Editing a minibinder against a bacterial putative acetyltransferase

Target sequence, possibly one domain of the protein: MGKISAPEQLTANHLLSGFDCGTVSLNEWLIHRALKNEQSGGSRTYVVCFKNQVIGYYALAAGSVARAEATNRIKKNMPDPIPALVLGRLAVDCNWQGQNIGRGLLKDALARAINVSEQVGVRVIIVHVLNDKAEAFYRKHGFTNNNIVSNTLMLPLL

Starting binder, 68 residues: SFRSEAKRLLKIVVDSKTSVAQKKAAFDEFKSAARKYKKNGLAPLDEIESIYESVARLYKIHKDNDFQ

In silico complex, binder last:
């Protein structure tokens, strides 16, 4: 009977301590920092759960990218720096990997970014990738760079 | 404008509550609008192509509904 929840905003009632995506910094940020950043307004964290235990999350924050770091298509008619949303973290629990939960989290983040762009000026969603696996994941979904800053990938929101 | 029409149709496409059929209909409407704008010179060609690429990419990502 258990179902994976639809993505929802992190609250204090979500169970965090069992989360292990295999990367200590991503585990520790969710467990120890995410609620504090929610309270301060530093980021917004969205989670998917099984029986209220968080099994995947992403964090979204306001940011920018320098025009020099953007593709020509993205920077056309834009100020410097270009307004952006930063998809700062995305992680899935080891026991739940391989089930397209990461893709579902990304789809939710993209849909939310489109809706946010209706209320404030945001041109692009960006990610800072730390390894080849993360880079391959985002490139599969259409994120690219201009080869000047190789670890920052971006996707225009329209 | 073409951009505003594209944004309206894109919001339908990315919404997980929109059926697969309704998403396809929205994307078909968008393709028709793109052809009309191009044929009638209603926006610069590079703008039409750039917006088309963005909408098509997001449609490909969102055309199925993975969460419930």
């Amino acid at each position: 009977m258990g179902k994976i929840s639809a993505p929802e905003q992190l609250t204090a009632n979500h169970l965090l301590s069992g989360f292990d995506c295999g990367t200590v910094s991503l585990n520790e940020w969710l467990i120890h920092r995410a609620l504090k950043n929610e309270q301060s307004g530093g980021s917004r964290t969205y989670v998917v759960c099984f029986k209220n235990q968080v099994i995947g999350y992403y964090a979204l924050a306001a940011g920018s990218v320098a025009r020099a770091e953007a593709t020509n298509r993205i920077k056309k008619n834009m100020p410097d720096p270009i307004p952006a949303l930063v998809l700062g973290r995305l992680a899935v629990d080891c026991n739940w990997q391989g089930q397209n939960i990461g893709r579902g989290l990304l789809k939710d983040a993209l849909a939310r970014a489109i809706n946010v762009s209706e209320q404030v000026g945001v041109r692009v969603i960006i990610v800072h990738v730390l390894n080849d696996k993360a880079e391959a994941f985002y490139r599969k979904h259409g994120f690219t760079n201009n080869n000047i800053v190789s670890n920052t990938l971006m996707l225009p929101l329209l | 404008s073409f951009r505003s029409e594209a944004k309206r149709l894109l919001k339908i496409v990315v919404d997980s509550k929109t059926s697969v059929a309704q998403k396809k209909a929205a994307f078909d409407e968008f393709k028709s609008a793109a052809r009309k704008y191009k044929k009638n010179g209603l926006a610069p060609l590079d703008e039409i192509e750039s917006i088309y690429e963005s909408v098509a990419r997001l449609y490909k990502i969102h055309k199925d509904n993975d969460f419930q």

The site centres on a target helix carrying nonpolar L110, A111 and I114, flanked by basic R103 and K107 at one end and acidic E118 at the other. It also takes in the target's R73, K76, H141, G142 and terminal stretch, L155 to L158. The binder meets it with helix 1, helix 3 and its tail loop. All structures and binding outcomes here are computed predictions, not measurements.

Each variant is built on the best design so far, called the reference, and compared with it. Edits carry forward only when a variant becomes the reference.

1. Binder R57, on helix 3, rests against target G142 and L155, close to the like charge of target R73. Should we expect R57Q to boost binding? Yes, a boost is predicted, and this variant becomes the reference. Q57 still touches G142 and hydrogen-bonds to the backbone of target H141. A neutral amide probably helps by removing repulsion while still offering a polar contact.

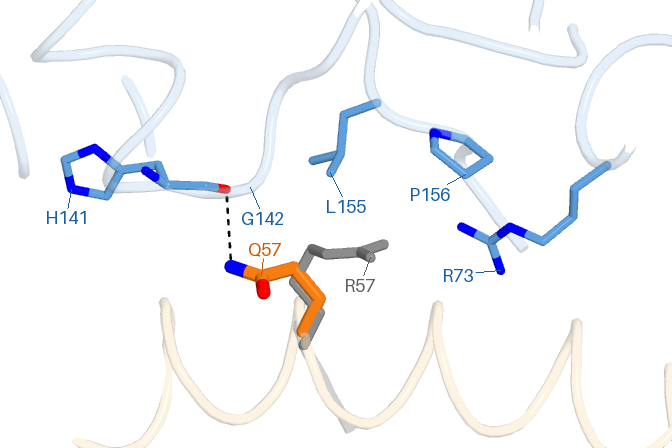
R57Q, with the old side chain gray, the new one orange, and target residues including R73, H141 and G142 blue. These views use one predicted model apiece and draw its polar contacts as dashes; only those that persist from model to model count as bonds in the text.

2. On binder helix 1, K11 forms a salt bridge with target E118, and V14 touches target A111 and I114. Had the binder carried K11Y+V14L, would it hold on more firmly? No, far less firmly, by prediction. Y11 lies against target N115, while L14 meets target K107, L110 and A111. Losing the K11 charge pair or shifting the packing away from I114 could be responsible, but the two effects cannot be separated.

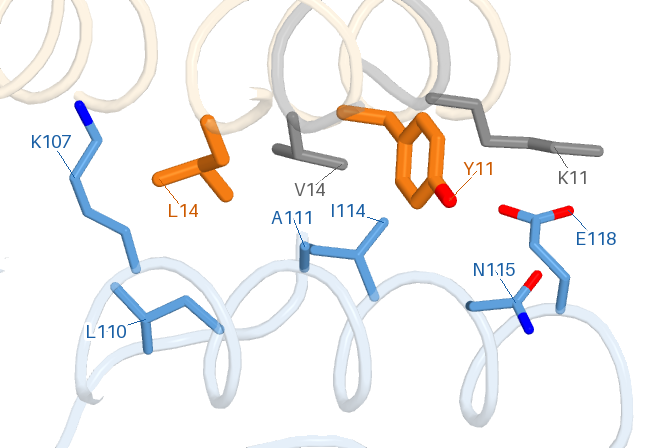
K11Y+V14L beside target K107, L110, A111, I114, N115 and E118.

3. Binder L58 and I61, on helix 3, both touch target L110, and I61 also meets target H141. Gain, loss or no change from L58W+I61W? A predicted loss. The rings reach further across the target, W58 to I114, L155 and L157, and W61 to G142 and L155. However, binder D46 loses its salt bridge to target K76, suggesting that the bulk unseats the rest of the helix.

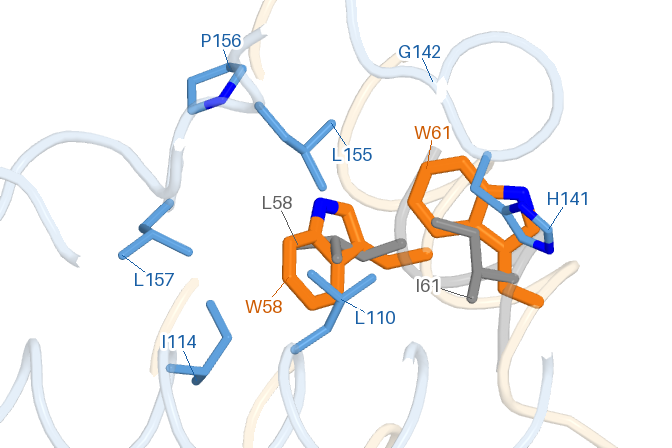
L58W+I61W among target L110, I114, H141, L155 and L157.

4. Binder E53, on helix 3, lies along target R73 and forms a salt bridge with it. If E53D were the only difference from the reference, would binding remain the same? No, it is predicted to decrease. D53 hardly reaches R73, although binder S50 gains a hydrogen bond to that arginine. Aspartate keeps the charge but is one carbon shorter, so reach seems to matter.

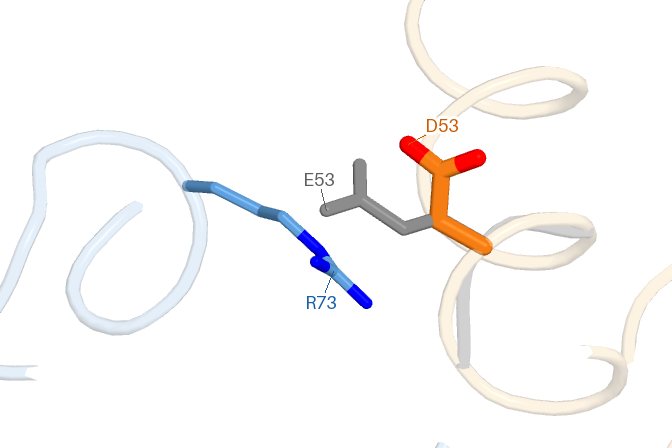
E53D facing target R73.

5. Binder L10, on helix 1, sits against target I114. Does L10E improve binding, or is it a liability? It is a severe predicted liability. The binder cannot be placed reliably, so there are no new contacts to describe. A plausible cause is the cost of stripping water from a carboxylate beside a nonpolar surface.

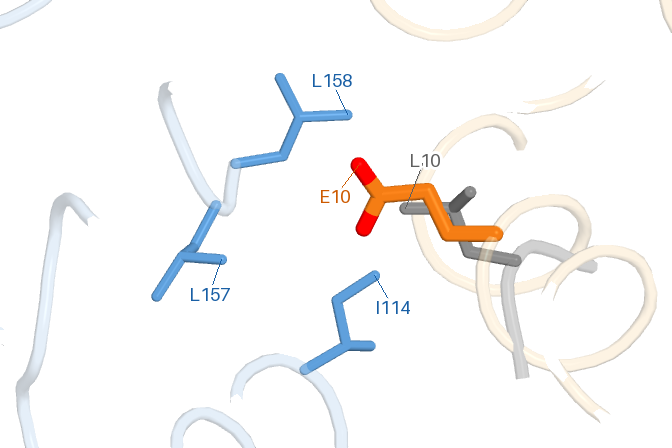
L10E with target I114, L157 and L158.

6. Binder I61 contacts target L110 and H141, while F67, in the binder's tail, touches target P7, V48, I101 and G104. Should we expect I61Y+F67W to boost binding? No, expect a steep decline. Y61 hydrogen-bonds to the backbone of target K140 but leaves L110, and the backbone bond from position 61 to target R103 disappears. W67 loses P7. Either larger ring may fit poorly.

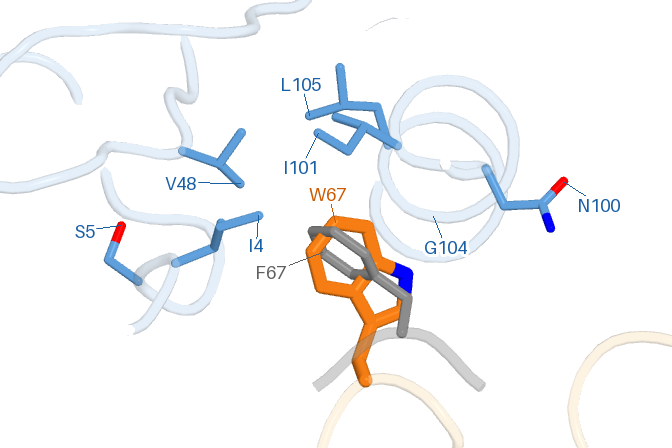
F67W near target V48, I101 and G104.

7. Binder V55, on helix 3, only grazes target L158. With V55S, would the binder hold on more firmly? No, the predicted grip is much weaker. S55 also grazes L158, while binder S54 loses a hydrogen bond to that residue's backbone. The contacts at position 55 do not explain the drop; valine may support the binder's own packing.

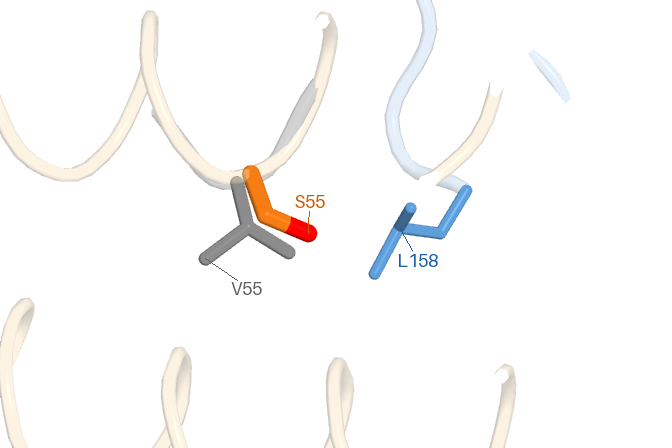
V55S next to target L158.

8. Binder I61 lays a branched, nonpolar side chain against target L110 and H141. Gain, loss or no change from I61N? A large loss is predicted. N61 hydrogen-bonds to the H141 backbone but gives up that packing and the backbone bond to target R103. The new polar contact apparently cannot replace a close hydrophobic fit.

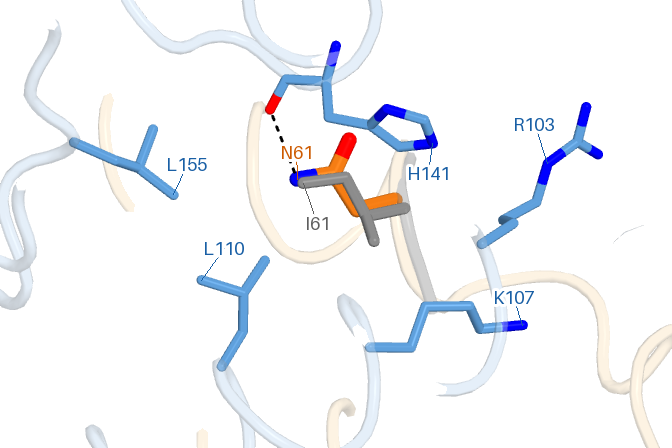
I61N among target R103, K107, L110 and H141.

9. Binder E53 pairs with target R73, and binder L58 leans on target L110. If E53D+L58V were the only difference, would binding remain the same? No, computed binding falls sharply. D53 again loses the salt bridge, and V58 touches target I114 in place of L110. Since E53D alone costs less, the shorter valine probably adds a penalty of its own.

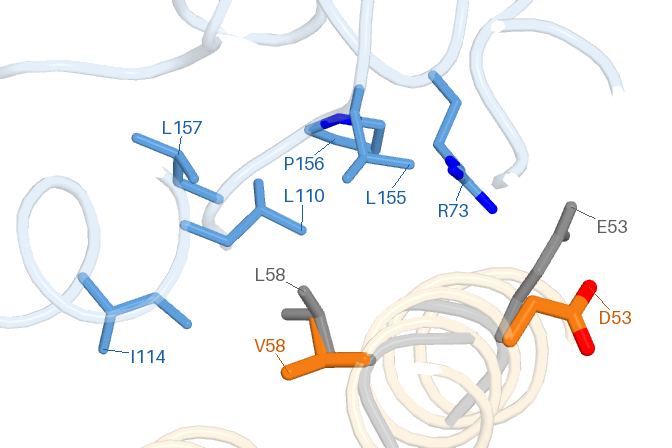
E53D+L58V with target R73, L110 and I114.

10. On binder helix 3, S54 hydrogen-bonds to target R73 and the L158 backbone. Binder H62 touches target K107 and L110 and bonds to the K107 backbone. Does S54H+H62M improve binding, or is it a liability? It is predicted to be a liability. H54 bonds to the backbone of target P156 instead, while M62 extends its packing to target A111 but makes no hydrogen bond. Disrupting the small serine's polar contacts may be the cost, though neither edit is tested alone.

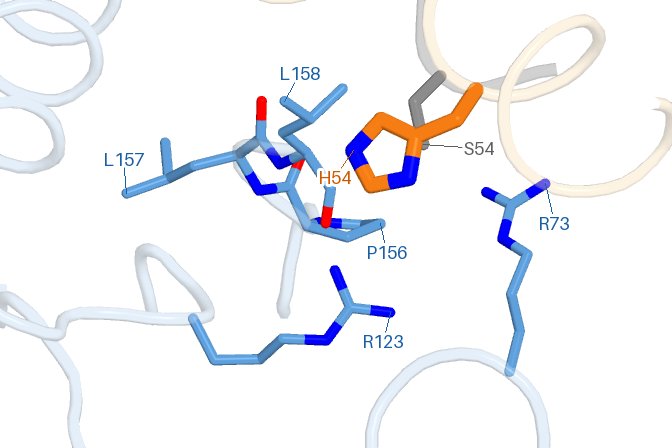
S54H beside target R73, P156 and L158.

11. Binder D46, on helix 3, forms a salt bridge with K76 in a target loop. Should we expect D46E to boost binding? No, expect essentially no change, so the reference keeps D46. E46 makes the same bridge, probably because the flexible lysine accommodates either length of acid.

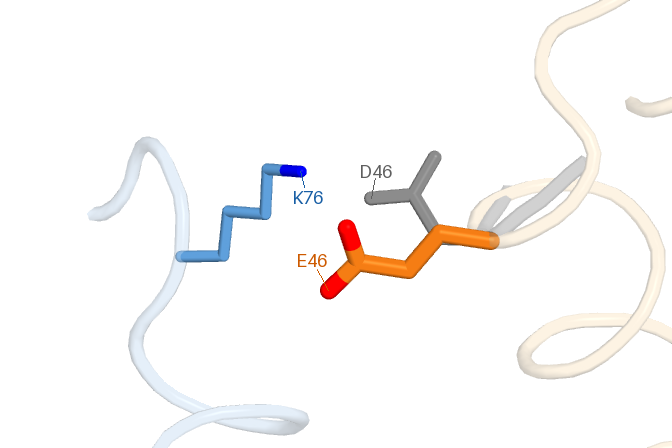
D46E facing target K76.

12. Binder A6, on helix 1, brushes target L158, and binder F67 covers target P7, V48, I101 and G104. Had the binder carried A6Y+F67L, would it hold on more firmly? No, the modelled hold is far weaker. Y6 meets target P156 and L158 and bonds to the P156 backbone, but binder S54 loses its contacts with L158. L67 retains only G104. Crowding by tyrosine and reduced tail packing are both plausible causes.

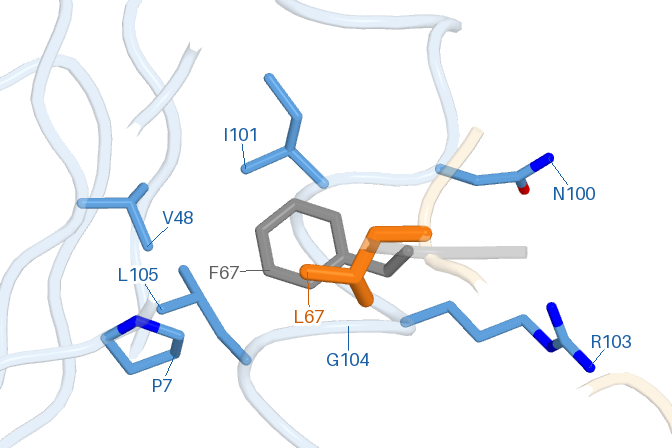
F67L near target P7, V48, I101 and G104.

13. On binder helix 1, K7 hydrogen-bonds to target S117 and lies against E118 and L158, while binder L10 touches target I114. Gain, loss or no change from K7Y+L10A? A predicted gain, and both edits join R57Q in the reference. Y7 spreads over target I114, S117, E118 and L158, bonding to both the side chain and backbone of S117. A10 just brushes L158. Binder S54 gains a bond to the target L157 backbone, and binder L58 reaches I114. Alanine may make room for the ring to take over the leucine's packing, but the credit belongs to the pair.

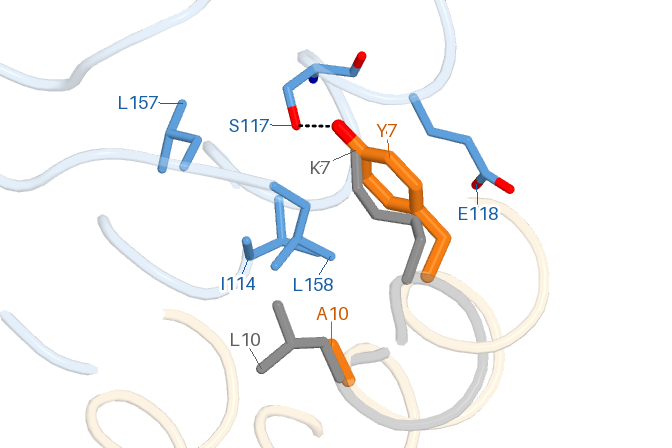
K7Y+L10A with target I114, S117, E118, L157 and L158.

14. Binder R3, on helix 1, and V55, on helix 3, each make only glancing contact with target L158. If R3Y+V55A were the only difference, would binding remain the same? No, a decrease is expected. Y3 settles against L158 and A55 stays marginal, while binder Y7 and S54 lose their bonds to the backbones of target S117 and L157, respectively. As with V55S, removing valine may loosen the binder's structure, although R3Y could also contribute.

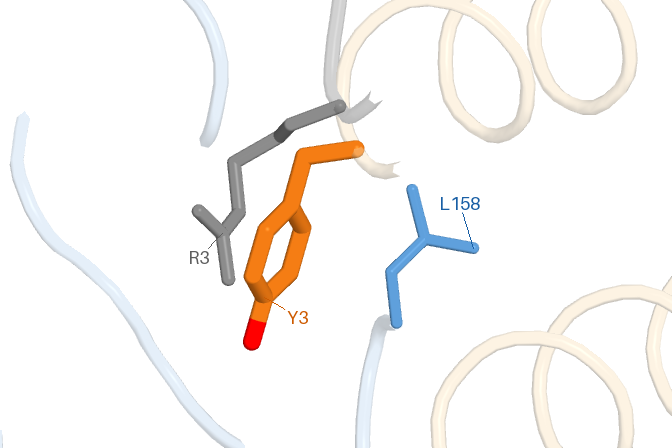
R3Y next to target L158.

15. Binder H62 touches target K107 and L110 and bonds to the K107 backbone. D66, in the binder's tail, forms salt bridges with target R103 and K107. Does H62F+D66R improve binding, or is it a liability? Neither; it is predicted to be about neutral, and the reference stands. F62 keeps the packing without the hydrogen bond, and R66 finds no lasting partner. These polar contacts may contribute little, or the edits may offset each other.

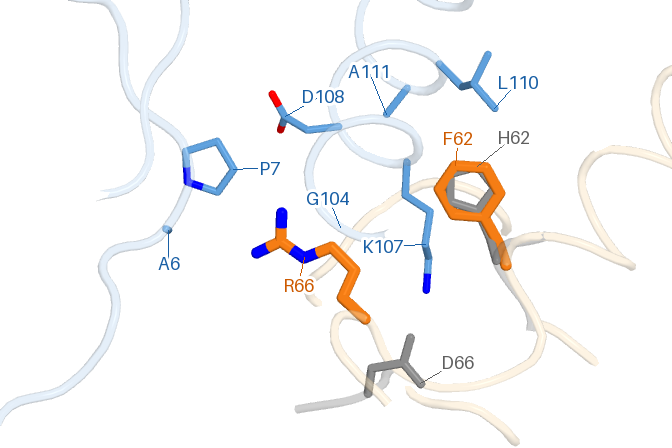
H62F+D66R near target G104, K107, D108 and L110.

16. Binder A6 and A10, a turn apart on helix 1, scarcely reach target L158. Should we expect A6W+A10V to boost binding? No, expect a decline. V10 contacts target I114 and L158, but W6 makes no consistent contact, and binder S54 loses its bond to the target L157 backbone. Added bulk at either position may disturb how the target's terminal stretch sits.

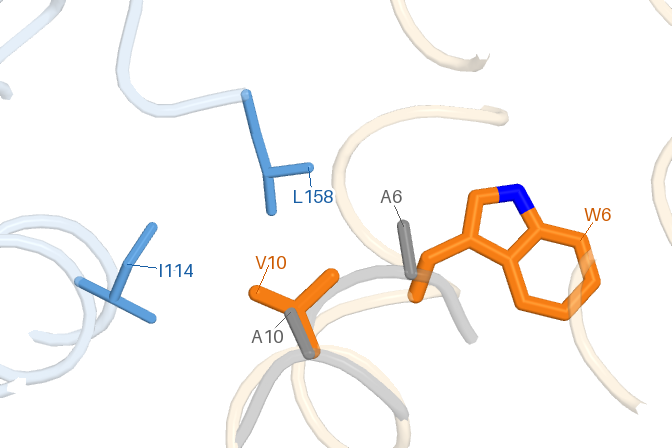
A6W+A10V beside target I114 and L158.

The best design overall carries K7Y+L10A+R57Q. It is predicted to bind far better than the starting binder, and its interface is modelled with confidence.

Final binder: SFRSEAYRLAKIVVDSKTSVAQKKAAFDEFKSAARKYKKNGLAPLDEIESIYESVAQLYKIHKDNDFQ

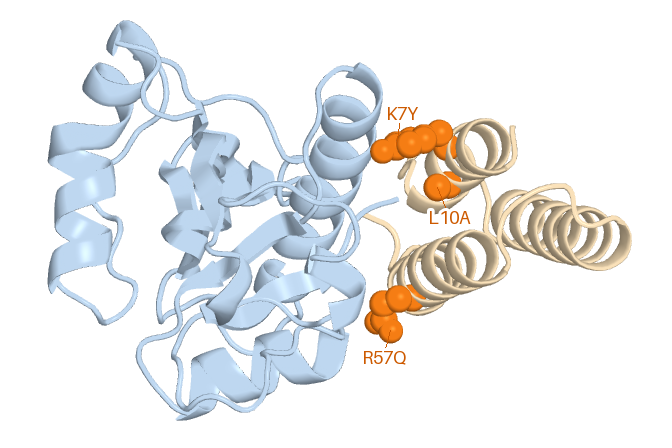
The final complex, with the target pale blue, the binder pale orange and the side chains of K7Y+L10A+R57Q as orange spheres.

The predictions favor a binder with a closely fitted nonpolar centre. On helix 1, that means tyrosine at position 7, paired with alanine at 10, to cover target I114 and hydrogen-bond to S117, with binder V14 against target A111. On helix 3, medium-sized hydrophobic L58 and I61 cover target L110, and binder V55 seems worth keeping despite its minimal contact.

Around that centre, they favor a long acid at binder position 53 for target R73, a small hydrogen-bonding serine at 54 and neutral glutamine at 57. Either acid serves at 46. The best design also retains K11, opposite target E118, and F67, though neither is edited alone.

The predictions argue against a positive charge at binder position 57, an acid at 10, a shorter acid at 53, and small polar residues at 55 or 61. Variants with large rings at 6, 58 or 61 also fare worse, always in combination with another edit. Extra contacts seem a poor trade when they disturb the way helix 3 meets the target.